Side-chain replacements in a minibinder against a RelE/StbE family toxin

The surface covered by the binder comprised one face of a helix, part of a strand and the adjoining loops, where leucines, methionines and a histidine lay among several arginines. It belonged to a RelE/StbE family mRNA interferase toxin from a type II toxin-antitoxin system of an Acidobacteriota bacterium. All structures and outcomes here were computed, and none came from an assay.

Target sequence: MEVRWLKRALANLEAEAEYISRDSHAAAQRVVLAIERAVQLLASHPAMGRPGRIEGTRELVVMRTPYIIPYRVREDKVEVLRVFHTEVAAKSVRQNEK

Starting binder, 82 residues: MSPEEELEAFVANQKKFLKSVEKYDDKELRIEAYEHYLEGIKGEYKEKINKFEDKEDKKEFKSLYEKAKKDLKKKIKELEKQ

A model of the two together, with the target as the first chain:
């Protein structure tokens, strides 16, 4: 099945890689590779993710990384919608405020 | 989708996945695919289990999920021993 990256998803990936590379170029490369491999598995197995928060979407948890990939299956394509860092950091910030 | 259709799709999706992954030559890629699928069905279970109103449908979904989880973990362990 074909993979289509939406512009926002590519921008998310580039931003995460840039952020990580400020501390470690090797870590940024490992994260990008892990995400790309996971998306290639989605191309072969589009039902592999879990139901997404939005109707008609699914999410792939990228194993061994803090990333989740929202996607949808549309007309024989896997459309990658976003690349999100998990809620772990956001939950920690919210807990500190409360 | 009806409860019956949800349960049937859960089983059918796993059957399709297993057939496709068993064609991979690369052991590490097969393990990675199993691990991603296992995480996916955990999320699906958590999302959907309490949306079944009928106790028998909920019981059946739990049973299917636990069997699927056990089977996937077993396949990972067998590959790791090779």
């Amino acid at each position: 099945m074909e993979v289509r990256w939406l512009k926002r998803a590519l921008a998310n990936l580039e931003a995460e890689a840039e952020y990580i590379s400020r501390d470690s170029h090797a870590a940024a490369q490992r994260v990008v590779l892990a995400i790309e491999r996971a998306v290639q598995l989605l191309a072969s197995h589009p039902a592999m993710g879990r139901p997404g928060r939005i109707e008609g979407t699914r999410e792939l948890v990228v194993m061994r990384t803090p990333y989740i990939i929202p996607y949808r299956v549309r007309e024989d394509k896997v459309e990658v919608l976003r690349v999100f860092h998990t809620e772990v950091a956001a939950k920690s910030v919210r807990q500190n405020e409360k | 989708m009806s409860p019956e259709e949800e349960l049937e799709a859960f089983v059918a999706n796993q059957k399709k996945f297993l057939k496709s992954v068993e064609k991979y030559d690369d052991k590490e890629l097969r393990i990675e695919a199993y691990e991603h699928y296992l995480e996916g069905i955990k999320g699906e279970y958590k999302e959907k289990i309490n949306k079944f109103e009928d106790k028998e449908d909920k019981k059946e979904f739990k049973s299917l999920y636990e069997k699927a989880k056990k089977d996937l973990k077993k396949k990972i362990k067998e590959l790791e021993k090779q």

Each round made one replacement in the parent, the best design up to that point.

Round 1 changed binder Glu35 to Asp in the second helix, where the glutamate formed a salt bridge with target Arg64. The variant, modelled in complex with the target, was seemingly a weaker binder than the parent. It could not be placed reliably. Aspartate keeps the charge but is one methylene shorter, so it may have fallen short of the arginine.

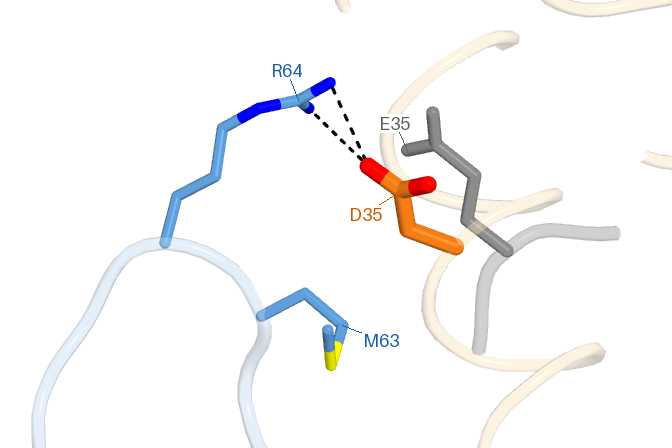
Glu35 to Asp, with the old side chain in gray, the new one in orange, and target Met63 and Arg64 in blue. Each close-up shows one of several predicted models, with close polar atoms joined by dashes; the description keeps to bonds found in a majority of the models.

Round 2 changed Phe17 to Leu in the binder's first helix, where the ring rested against target His45. Carrying Leu17, the predicted complex appeared less stable than that of the parent. Its arrangement was uncertain, perhaps because leucine lacks a broad, flat face to lay against the histidine.

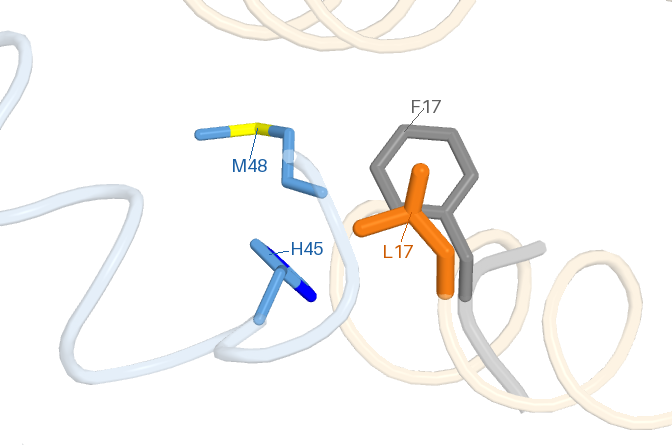
Phe17 to Leu, overlaid on the parent's pose, with target His45 and Met48.

Round 3 changed binder His36 to Phe. This second-helix histidine contacted target Met48, Leu60 and Met63 and hydrogen-bonded to the Met63 backbone. Compared with the parent, the replacement produced looser predicted binding. No dependable pose emerged. Although the patch was nonpolar, the larger ring may have fitted it poorly.

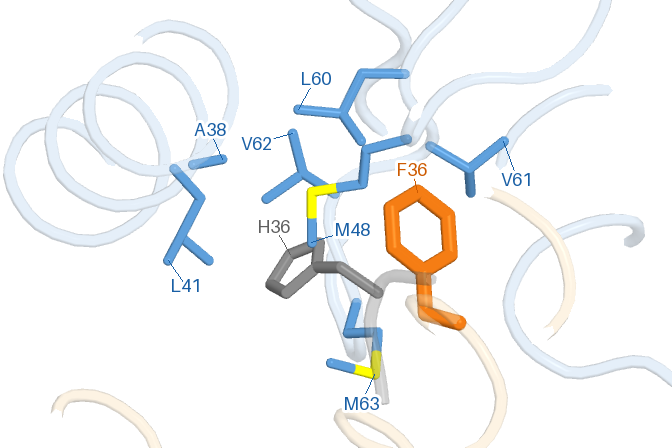
His36 to Phe among target Met48, Leu60 and Met63.

Round 4 changed binder Glu39 to Asp, at a second-helix position lying against target Val61 and Met63. The modelled variant was seemingly no different as a binder, and the parent was retained. Asp39 kept only the Met63 contact, while binder Ala33 gained one with target Leu41. Reaching Val61 may have mattered little, or the new contact compensated.

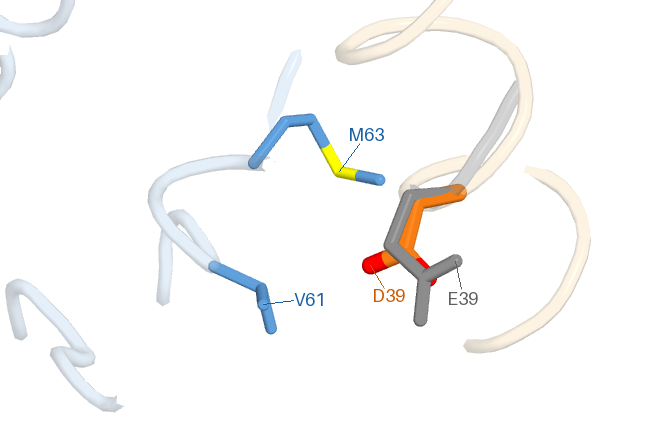
Glu39 to Asp beside target Val61 and Met63.

Round 5 changed Ser20 to Leu in the binder's first helix, where the serine only grazed target His45. With Leu20, the computed complex appeared less stable than the parent's. The binder's position was unresolved, possibly because there was too little room for a bulky side chain.

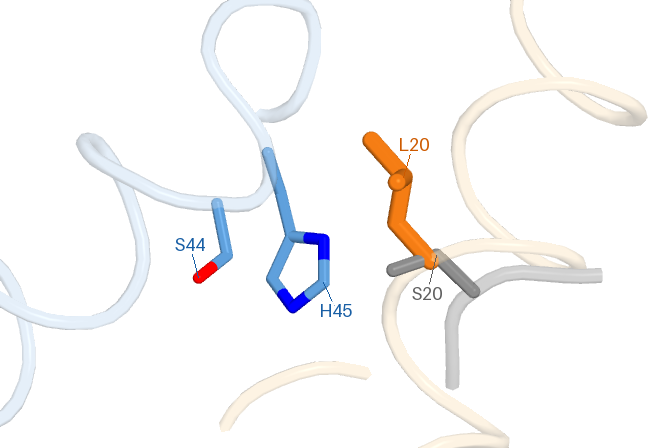
Ser20 to Leu near target Ser44 and His45.

Round 6 changed binder Gly40 to Val. The glycine, in the second helix, made marginal contact with target Met48, Gly49 and Arg50. Valine was predicted to bind more loosely than the parent did. The model gave no trustworthy placement. Although glycine is a poor helix former, its lack of a side chain probably let this helix approach the target loop.

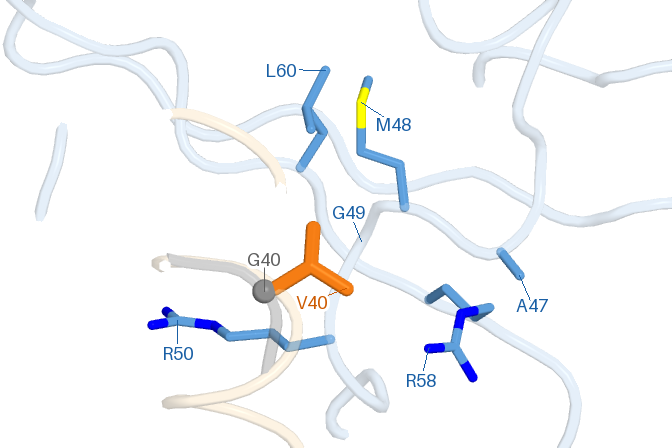
Gly40 to Val, overlaid on the parent's pose, with target Met48, Gly49 and Arg50.

Round 7 changed binder Val21 to Leu, at a first-helix site just within reach of target His45. Modelled with the target, this variant seemed a weaker binder than the parent. Its contacts could not be assigned with confidence, but the longer side chain may have crowded the histidine or neighbouring binder residues.

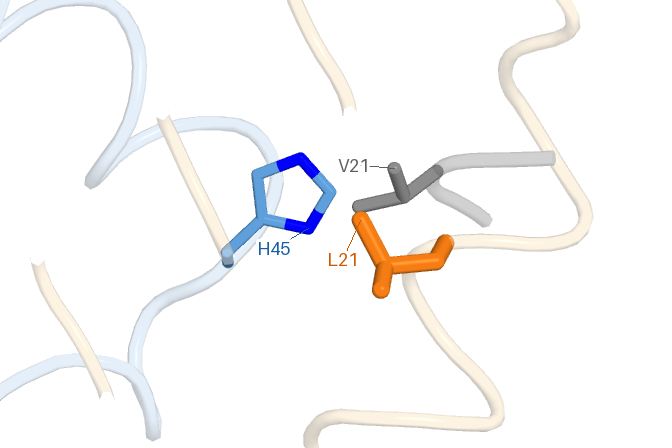
Val21 to Leu beside target His45.

Round 8 changed binder His36 to Ile, again removing the ring that lay on target Met48, Leu60 and Met63 and bonded to the Met63 backbone. Carrying Ile36, the predicted complex appeared more stable, and this design became the parent. Isoleucine touched the same residues and also target Ala38. Elsewhere, binder Phe17 gained target Met48, and binder Ala33 took over from Glu32 against target Leu41. A compact, branched hydrocarbon probably suited this nonpolar patch well enough to outweigh the lost hydrogen bond.

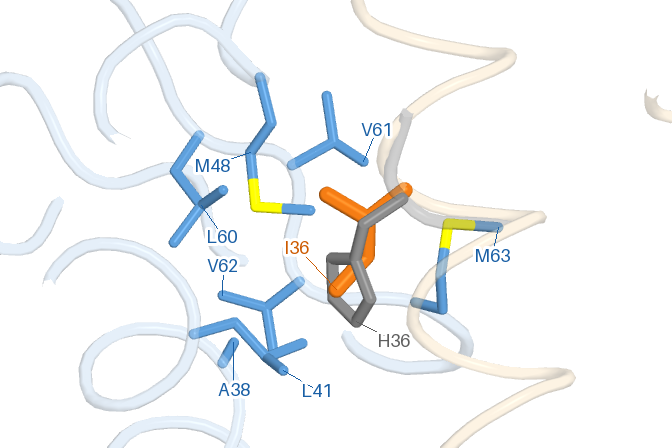
His36 to Ile among target Ala38, Met48, Leu60 and Met63.

Round 9 changed Glu44 to Ile in the binder's second helix, where the glutamate leaned on target Pro51 and formed a salt bridge with target Arg58. Compared with the new parent, the replacement produced much looser computed binding. No reliable complex was obtained, plausibly because isoleucine offered the arginine no opposite charge.

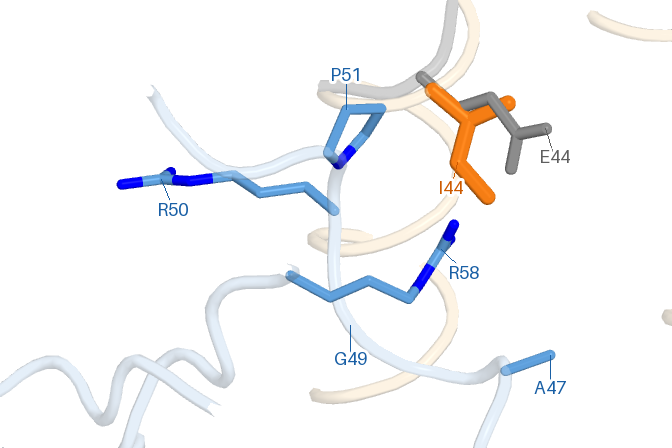
Glu44 to Ile, overlaid on the parent's pose, with target Pro51 and Arg58.

Round 10 changed binder Glu44 to Tyr, replacing the same partner of target Pro51 and Arg58. The modelled variant was seemingly a far weaker binder than the parent, and its pose was also doubtful. Neither an aliphatic nor an aromatic side chain had substituted for glutamate, suggesting a preference for an acid here.

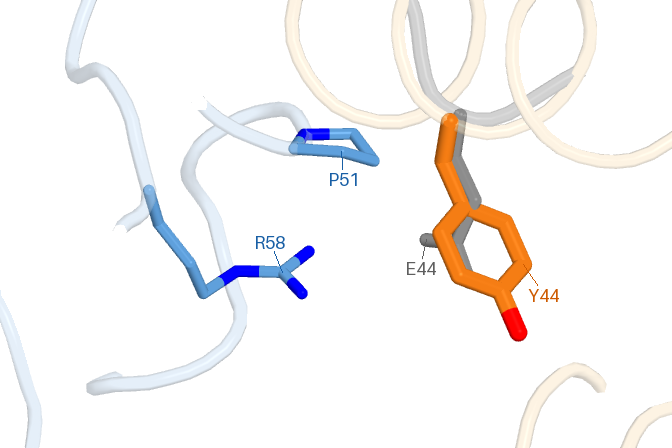
Glu44 to Tyr, overlaid on the parent's pose, with target Pro51 and Arg58.

Round 11 changed binder Ser20 to Thr, where the serine brushed target His45. With Thr20, the complex appeared less stable than the parent's in the prediction, and its geometry was uncertain. Because threonine retains the hydroxyl, the likelier cause was added bulk, as with leucine.

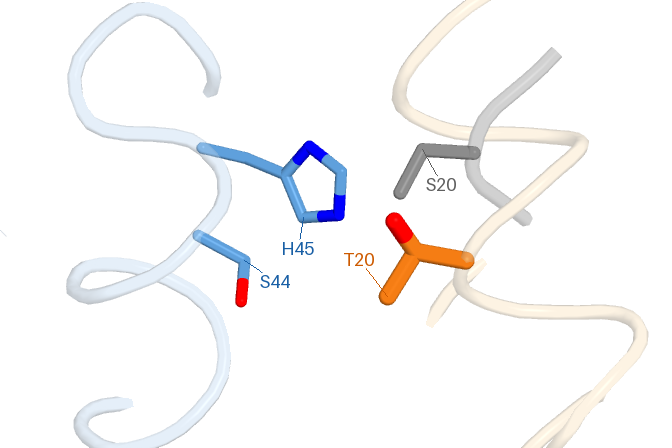
Ser20 to Thr near target Ser44 and His45.

Round 12 changed binder Phe17 to Met, removing a ring that now contacted both His45 and Met48 of the target. Relative to the parent, methionine gave looser predicted binding. The variant had no well-defined position on the target. Together with the leucine result, this suggested that the site needed the rigid aromatic surface as well as hydrophobicity.

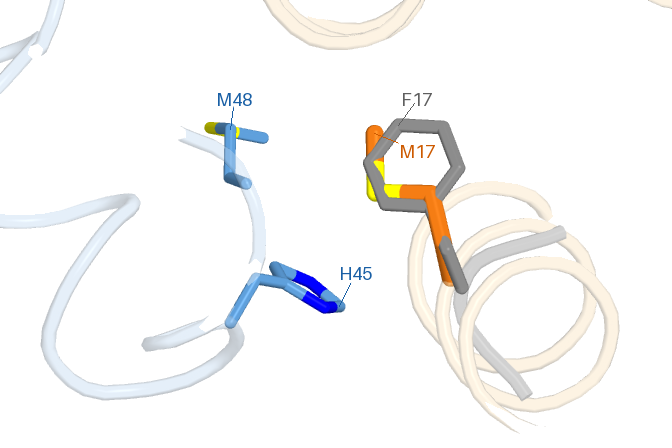
Phe17 to Met beside target His45 and Met48.

Round 13 changed binder Ile36 to Leu within the patch formed by target Ala38, Met48, Leu60 and Met63. In the modelled complex, the variant seemed a weaker binder than the parent. It could not be positioned with confidence. Since the two residues are isomers, the position of the branch probably determined the fit.

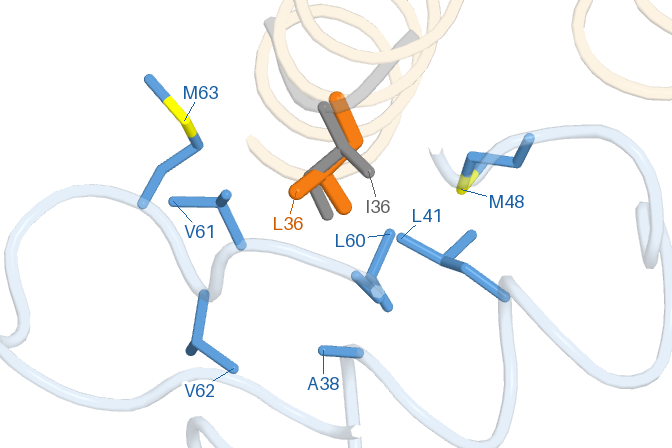
Ile36 to Leu among target Ala38, Met48, Leu60 and Met63.

Round 14 changed Tyr24 to Glu in the loop between the binder's first two helices. The tyrosine lay against target Leu41 and hydrogen-bonded to target His45. Carrying Glu24, the predicted complex appeared far more stable, and this design, which retained Ile36, became the parent. Glu24 both hydrogen-bonded to His45 and rested against it. Binder Asn13 gained hydrogen bonds to target Arg58 and the target Ala47 backbone, and binder Phe17 also reached Ala47. Meanwhile, binder Ile36 lost target Ala38 and Leu60, and binder Glu35 lost target Met63. A carboxylate is a good acceptor for histidine, and removing the bulky ring may have let the whole binder settle differently.

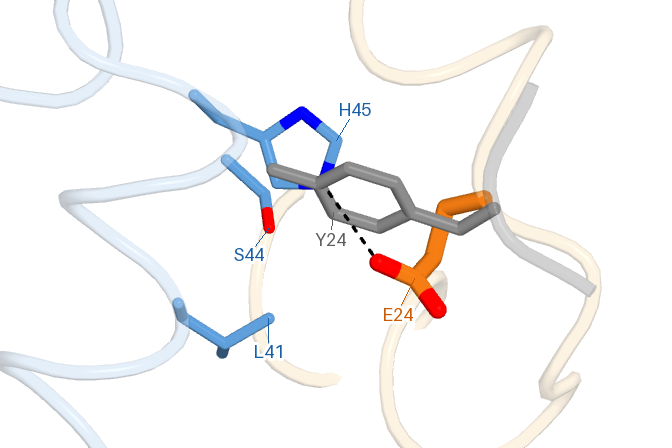
Tyr24 to Glu, with the old binder overlaid on the new pose, beside target Leu41, Ser44 and His45.

Round 15 changed binder Gly40 to Leu, where the glycine now lightly touched target Arg50 and Val61. Compared with the parent, the replacement produced far looser predicted binding. No credible pose was found. As with valine, the side chain probably obstructed the close approach of helix and target.

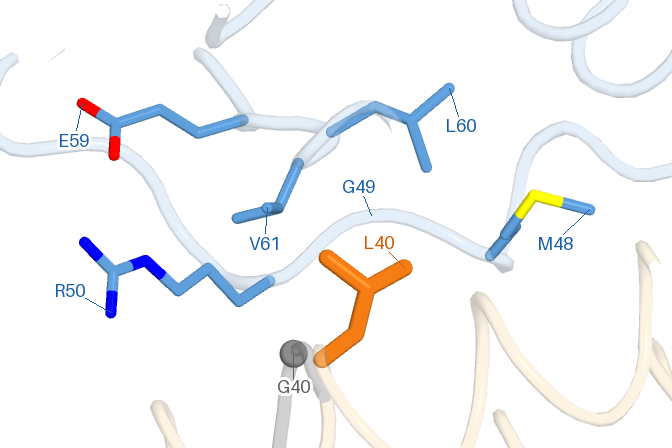
Gly40 to Leu near target Gly49, Arg50 and Val61.

Round 16 changed Asn13 to Ser in the binder's first helix, where the asparagine hydrogen-bonded to Arg58 and the Ala47 backbone of the target. The modelled variant was seemingly a weaker binder than the parent. Serine kept the bond to Arg58 but lost the backbone bond, presumably because a short hydroxyl could not span both partners as the amide had.

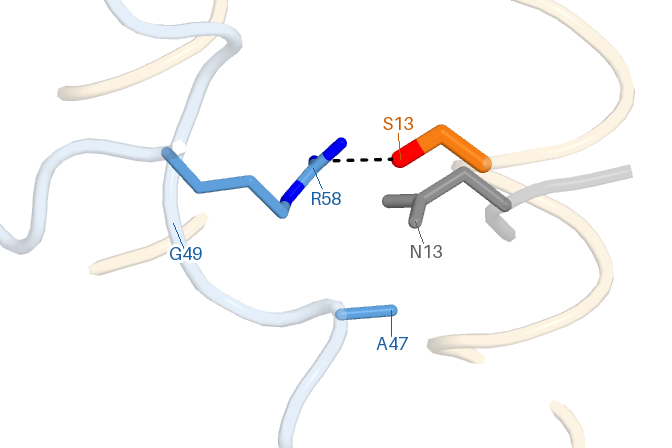
Asn13 to Ser beside target Ala47, Gly49 and Arg58.

Round 17 changed binder Val21 to Lys, where the valine by now sat against target His45. With Lys21, the computed complex appeared much less stable than the parent's. Lysine only skimmed target Leu41 and His45. Binder Asn13 lost its hydrogen bonds to the target and Phe17 lost target Ala47, while binder Glu35 and Ile36 recovered the contacts given up in round 14. The long, charged side chain may thus have undone the seating that came with Glu24.

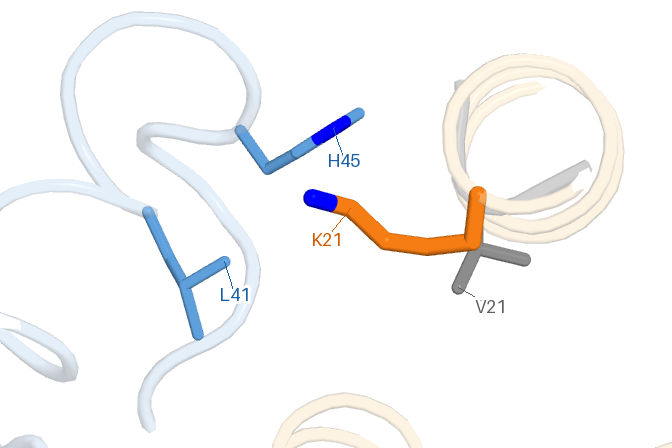
Val21 to Lys, with the old binder overlaid on the new pose, beside target Leu41 and His45.

Round 18 changed Tyr37 to Phe in the binder's second helix, where the tyrosine contacted target Met48. The replacement was predicted to produce looser binding than in the parent. Phe37 still met Met48, although binder Ser20 lost its packing against target His45. These contacts did not clearly explain why the hydroxyl mattered.

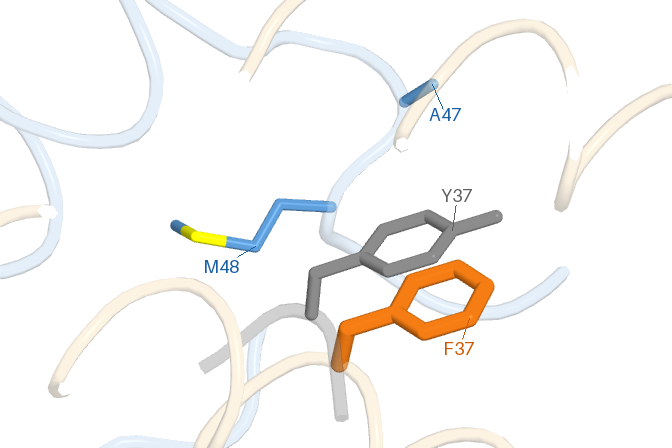
Tyr37 to Phe beside target Ala47 and Met48.

Round 19 changed binder Glu32 to Ser, at a second-helix position then resting on target Arg37 and Leu41. Modelled with the target, the variant seemed no different as a binder, and the parent was kept. Serine made only faint contact with Leu41, suggesting that the glutamate's packing had contributed little.

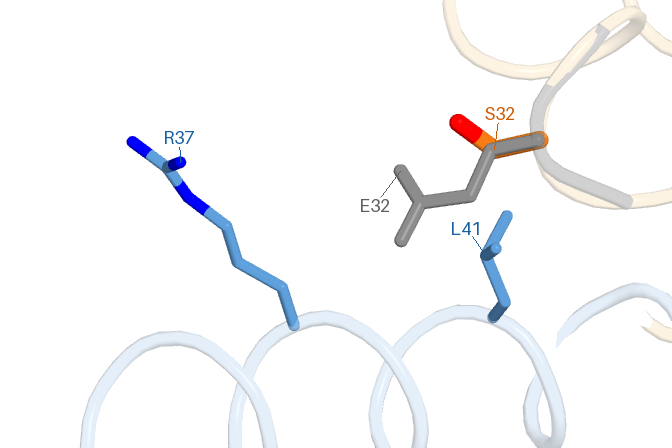
Glu32 to Ser near target Arg37 and Leu41.

The best design overall carried His36 to Ile and Tyr24 to Glu. It had a confidently modelled interface and was predicted to bind far better than the starting design.

Final binder: MSPEEELEAFVANQKKFLKSVEKEDDKELRIEAYEIYLEGIKGEYKEKINKFEDKEDKKEFKSLYEKAKKDLKKKIKELEKQ

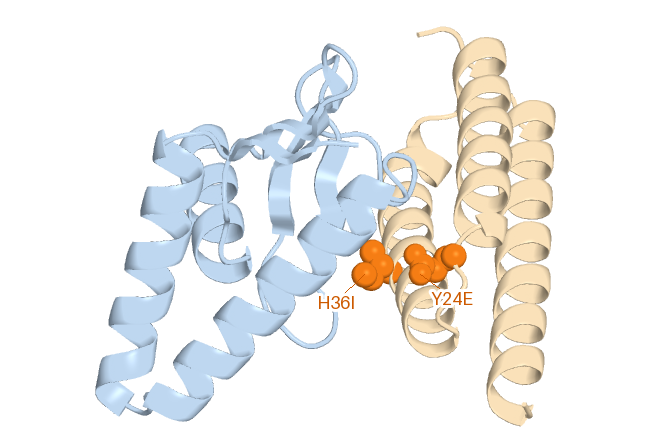
The final complex, with the target in pale blue, the binder in pale orange, and binder Glu24 and Ile36 as orange spheres.

The predictions favored a binder that surrounded target His45 with an aromatic ring at position 17, a small serine at 20, a compact valine at 21 and a hydrogen-bonding glutamate at 24. Against target Met48 and Met63 they favored isoleucine at binder position 36, with Tyr37 also covering Met48. Polar positions appeared to need the right reach and chemistry: asparagine at 13 for target Ala47 and Arg58, glutamate at 35 for target Arg64, and glutamate at 44 beside target Pro51, although its salt bridge was absent from the final model. Binder positions 32 and 39 each tolerated a shorter side chain. The predictions disfavored adding bulk at binder Gly40, Ser20 or Val21, trimming Asn13, Glu35 or Tyr37, making position 44 hydrophobic, and treating nonpolar residues as interchangeable at 17 and 36.